# A two-helix binder on a YadA-like membrane anchor

The binder covers a sheet of beta strands whose surface mixes aromatic rings and aliphatic side chains with low spots at glycine and alanine. This surface belongs to a Hafnia protein containing the YadA-like C-terminal membrane anchor domain of trimeric autotransporter adhesins. The binder is a 67-residue miniprotein that lays two helices across it. All structures and binding outcomes here are computational estimates, and none has been measured.

Target sequence: MLAQQKLTSEKYASQNISDKRVSSSNETTLNKKQSLASRKVAEIAQYNAMQLKIDNMALADNHHRIASNSAAINSNSQRLDSVQHHQAEQDSRINENKKQASAGISAAFAQANIPQVTDSQQFAVGAGVGGYDSENAIAVGASFHATQNTIVKMTVSDDTQNNFGYGAGVSVGW

Starting binder: SLRILLAMLGMIISMTRELLSGIEAGELGLSPKERKEAEEIVKEILRIAERMRAKEKRDLAEQEANN

Every substitution is in the binder, and residues numbered above 100 belong to the target. Each variant is made from, and compared with, the template, meaning the best design so far.

## The aliphatic middle of the sheet and its flanks

Does changing Glu18 to Trp and Met52 to Trp make a better or a worse binder?

A worse one, by prediction. In the template, Glu18 on helix 1 grazes the target's Phe123, while Met52 on helix 2 rests against Ile138, Ser157, Asp158 and Phe164. The variant cannot be placed reliably on the target. A rigid indole may be too bulky at position 52, but neither substitution is tested alone.

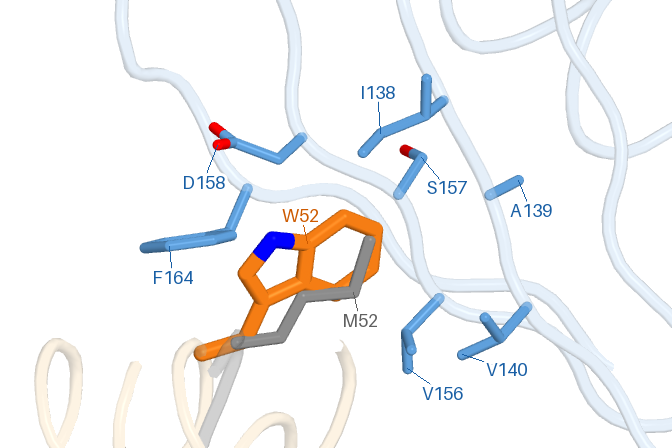
Met52 to Trp near target Ile138, Asp158 and Phe164, with the old side chain gray, the new one orange and target residues blue. Throughout, dashed lines are the polar contacts of just the one model drawn; a bond that most other predictions lack is treated as absent in the text.

How would binding shift if the binder took on Ile12 to Val?

It is predicted to weaken. Ile12 reaches from helix 1 to the target's Val140, Gly141, Met154, Thr155 and Val156, and with valine no dependable binding arrangement emerges. Valine is one carbon smaller and may underfill the space above the glycine.

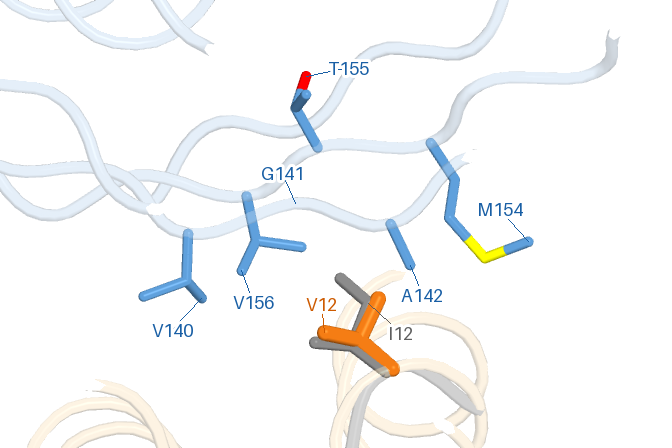
Ile12 to Val, laid onto the template's pose, near target Val140, Gly141 and Met154.

Does the Ile48 to Val variant enhance binding?

No, it reduces predicted binding. Ile48 on helix 2 lies against the target's Ile138 and Val140. The variant's position on the sheet is uncertain, but the shorter side chain plausibly covers less of this hydrophobic pair.

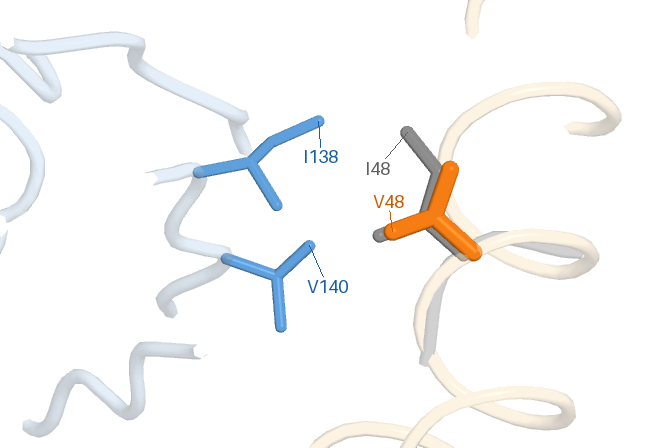
Ile48 to Val, laid onto the template's pose, beside target Ile138 and Val140.

Does Ile12 to Leu make this a weaker binder?

Yes, it is computed to be weaker, again without a trustworthy placement. Leucine matches isoleucine in size but branches farther from the backbone, which suggests that the site around the target's Gly141 is sensitive to shape as well as volume.

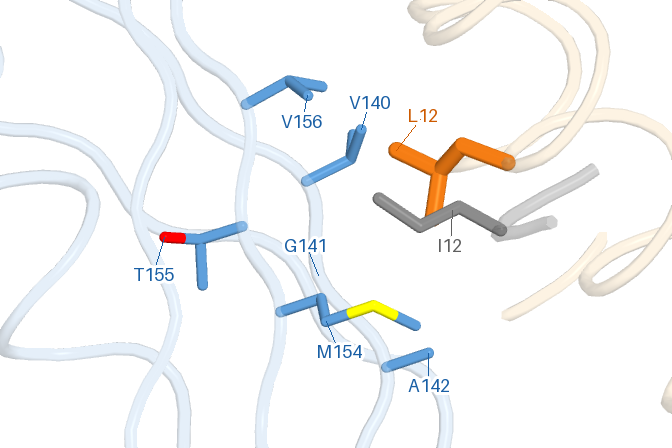
Ile12 to Leu among target Val140, Gly141, Met154 and Val156.

## Helix 2 beside the target's Phe164

With Met52 to Leu and Asp59 to Gln, does the binder hold on any differently?

Yes, it is predicted to hold on better, and this variant becomes the template. Of methionine's target partners, Leu52 keeps only Asp158. Gln59, however, settles against the target's Phe164, which aspartate only brushes, and the binder's Ala49 gains contact with Val140. A longer, neutral side chain may suit the ring better, although the pairing leaves the credit unassigned.

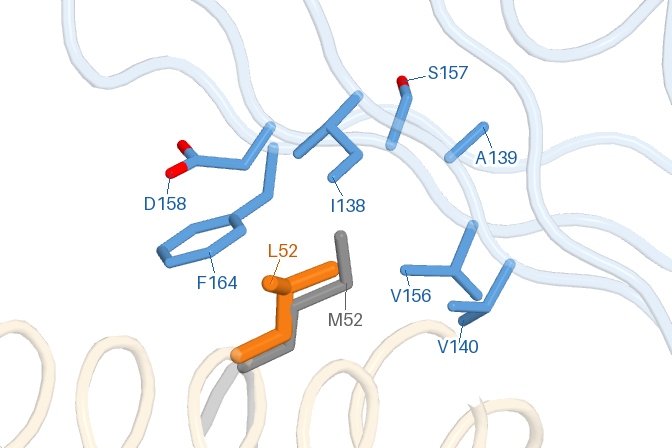
Met52 to Leu near target Ile138, Ser157, Asp158 and Phe164.

Is the binder better or worse with Glu56 to Ala?

Far better, according to the prediction, and Ala56 is carried forward. Both side chains touch the target's Phe164, and the binder's Leu2 now reaches that ring too. Alanine probably spares the cost of partly burying a charge against an aromatic surface, and it also favors a helix.

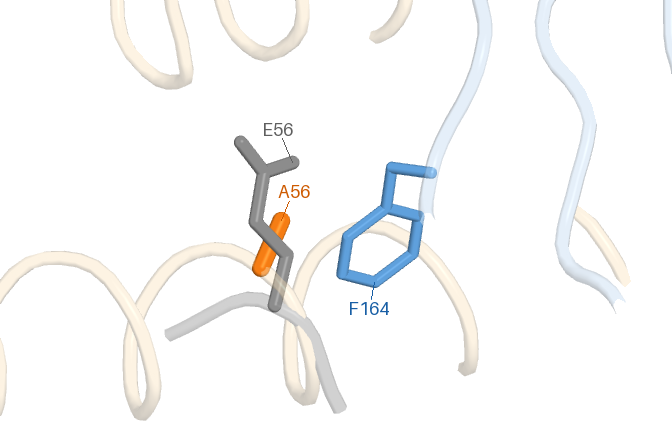
Glu56 to Ala beside target Phe164.

## Along helix 1 toward the target's Phe123

What would happen to binding with Ile12 to Leu and Thr16 to Gly?

It is expected to weaken. Leu12 keeps the target's Val140 and Gly141 but trades Met154 for Ala142, and Gly16 scarcely reaches Val125, which threonine covers. The binder's Met8 picks up Met154, while Ala49 loses Val140. Leucine already fares poorly alone, and glycine may add a gap and loosen the helix.

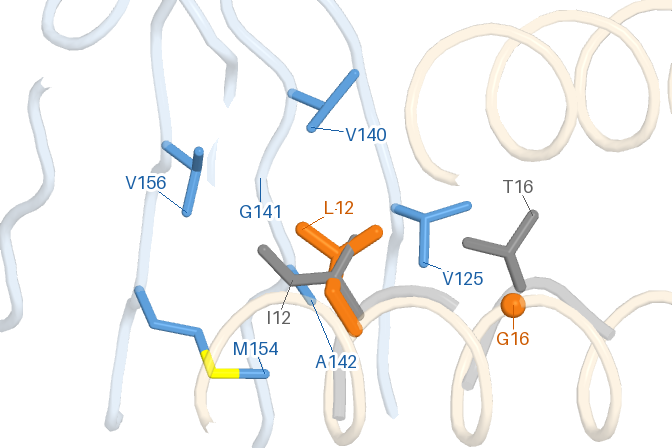
Ile12 to Leu and Thr16 to Gly near target Val125, Val140, Gly141 and Ala142.

Does Glu18 to Ile improve binding to the target?

No, predicted binding is about the same, and the template keeps Glu18. Either residue leans on the target's Phe123, so a more hydrophobic side chain here seems to add little.

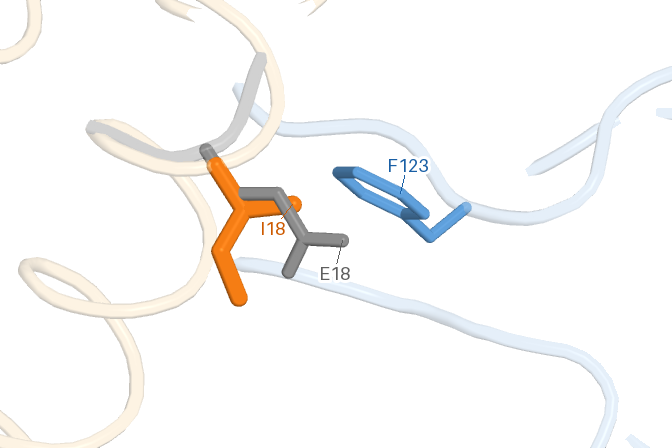
Glu18 to Ile beside target Phe123.

Do Gly22 to Met and Leu52 to Met weaken the binder?

No, they give a stronger one in the model, and both enter the template. Gly22 has no consistent partner, whereas Met22 reaches the target's Phe123. Met52 extends beyond leucine's contact with Asp158 to Ile138, Ala139, Ser157 and Phe164. Both flexible side chains appear to cover more of the sheet, and either could account for the gain.

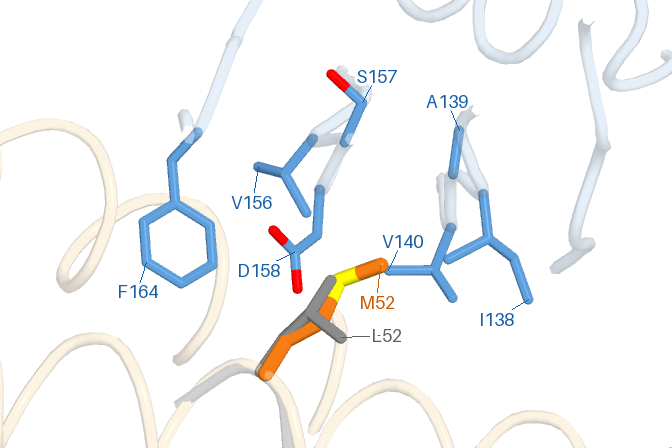
Leu52 to Met among target Ile138, Ala139, Ser157, Asp158 and Phe164.

## The rim near the binder's two ends

If we swap in Gln59 to Ala, does the binder's hold change?

Not really; its computed hold is much as before, and Gln59 stays. In the template, glutamine hydrogen-bonds to the backbone of the target's Asn162 and lies against Phe164. Alanine loses the bond and only skims the ring, so neither contact seems essential.

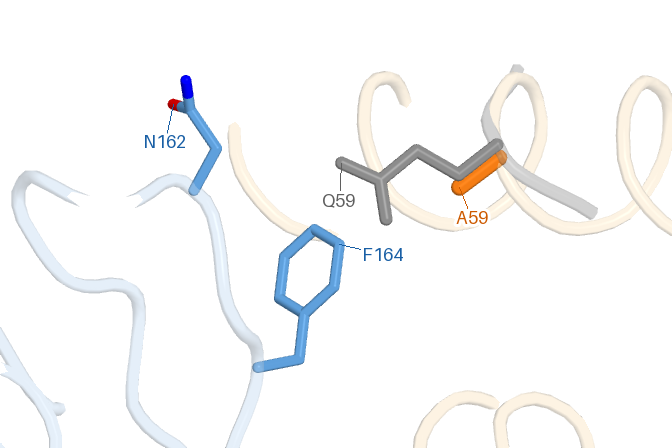
Gln59 to Ala near target Asn162 and Phe164.

Do Ile4 to Val and Lys33 to Glu turn this into a better or a worse binder?

Neither; it is predicted to stay comparable, and the template is unchanged. Val4 meets the target's Tyr166 as isoleucine does. Position 33 on helix 2 has no lasting target contact with either charge, which may be why the reversal is tolerated.

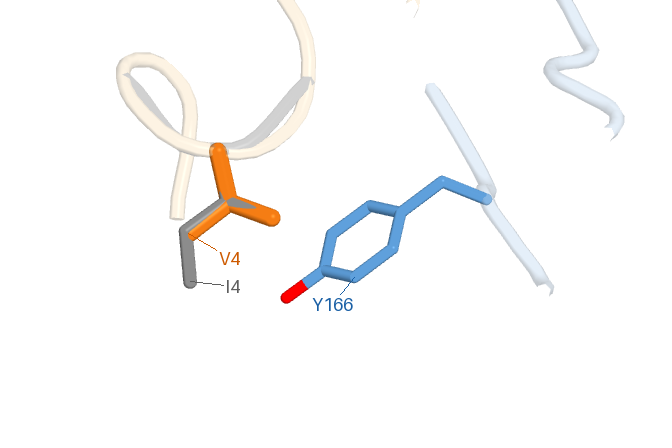
Ile4 to Val beside target Tyr166.

## The faces of both helices across the sheet

How would binding respond to Ile45 to Gln together with Ala49 to Phe?

It is predicted to weaken greatly. Ile45 covers the target's Val125 and Gly126, which the polar Gln45 hardly reaches. Phe49 presses on Val140 where alanine only grazes it, but the binder's Ile12 loses Val140, and Ile48 loses both Ile138 and Val140. The large ring may prop the helices off the sheet, though its effect cannot be separated from that of glutamine.

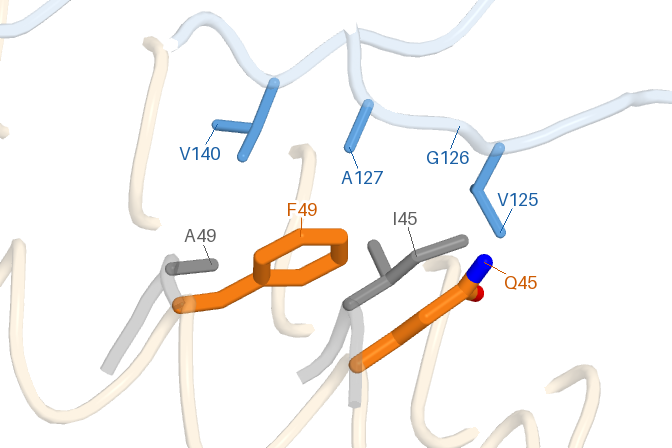
Ile45 to Gln and Ala49 to Phe near target Val125, Gly126, Ala127 and Val140.

Does the variant with Leu9 to Tyr and Leu19 to Ile enhance binding?

No, it sharply reduces modelled binding. Tyr9 retains the target's Val156, and Ile19 keeps Phe123 while adding Val125. The binder's Met52 exchanges Ala139 for Val156. These modest changes in contact do not explain so large a loss.

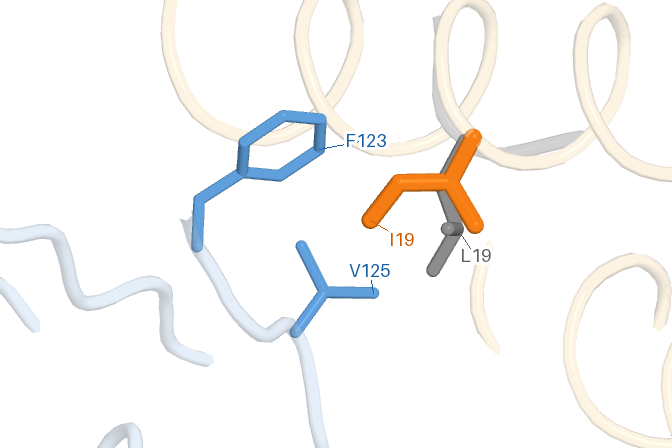
Leu19 to Ile beside target Phe123 and Val125.

Is the binder weaker with Met52 to Ile and Lys55 to Phe?

Yes, it is predicted to be weaker. Ile52 keeps the target's Asp158 and Phe164 but gives up Ile138, Ala139 and Ser157. Lys55 forms a salt bridge with Asp158 and a hydrogen bond to Asn162, while Phe55 retains only the contact with Phe164. Losing these polar partners, reduced packing at position 52, or both could be responsible.

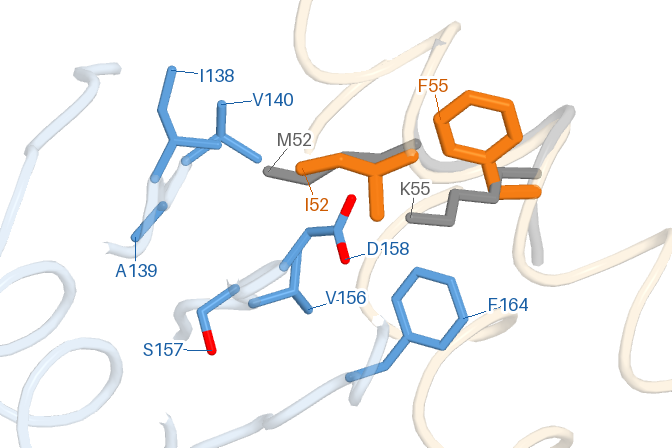
Met52 to Ile and Lys55 to Phe near target Ile138, Asp158 and Phe164.

Does the binder grip the target differently with Ile12 to Ser and Thr16 to Phe?

Yes, its predicted grip is far poorer, and the model finds no convincing way to seat it. Small, polar serine probably cannot replace isoleucine over the target's Val140, Gly141, Met154 and Val156. Phenylalanine may also crowd Val125, where threonine fits.

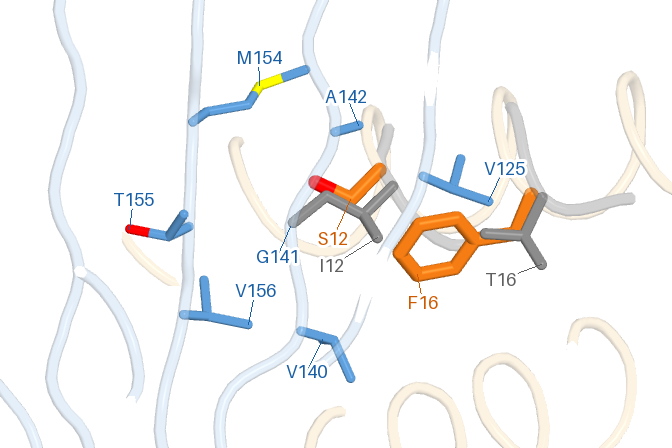
Ile12 to Ser and Thr16 to Phe near target Val125, Val140, Gly141 and Met154.

Would Leu5 to Tyr with Met15 to Thr make a better or a worse binder?

A worse one, as computed. Tyr5 keeps the target's Val156, Phe164 and Tyr166, adding Gly165 and a hydrogen bond to the Ser157 backbone. Thr15 keeps Phe123 and Ala142 but trades Phe144 for Val125. Elsewhere in the binder, Ile12 gains Thr155, and Met52 gains Val156 while losing Ala139 and Asp158. The new contacts may fail to repay the shorter reach at position 15 and the altered packing of Met52.

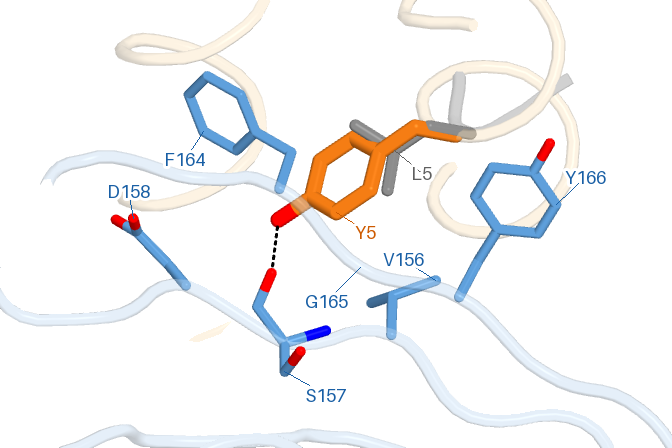
Leu5 to Tyr among target Val156, Ser157, Phe164, Gly165 and Tyr166.

## The whole interface

The best design overall carries Gly22 to Met, Glu56 to Ala and Asp59 to Gln, with position 52 back at methionine. It is predicted to bind far better than the starting design, and its interface is modelled with confidence.

Final binder: SLRILLAMLGMIISMTRELLSMIEAGELGLSPKERKEAEEIVKEILRIAERMRAKAKRQLAEQEANN

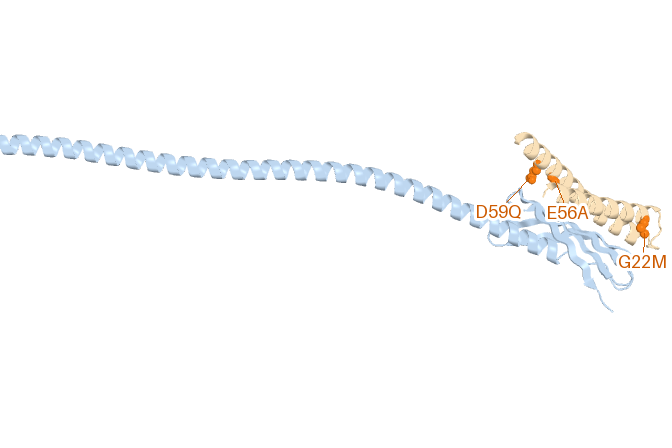
The final complex, with the target pale blue, the binder pale orange and side chains that differ from the start as orange spheres.

The predictions favor closely fitted aliphatic side chains over the middle of this sheet. The clearest cases are the binder's Ile12, over the target's Val140 and Gly141, and Ile48, against Ile138 and Val140, where even conservative substitutions cost predicted binding. Paired variants also support keeping Leu5, Leu9, Met15, Thr16, Leu19, Ile45 and a small Ala49, though they do not isolate each residue's share.

At the edges, the predictions favor small, uncharged Ala56 against the target's Phe164. With less certainty, they favor Met22 reaching Phe123, flexible Met52 between Ile138 and Phe164, and positively charged Lys55 paired with Asp158. Binder positions 4, 18, 33 and 59 tolerate some variation. The predictions argue against glutamate at position 56, shrinking or reshaping the central isoleucines, and adding large aromatic side chains to the contact face, since every variant that does so ranks lower.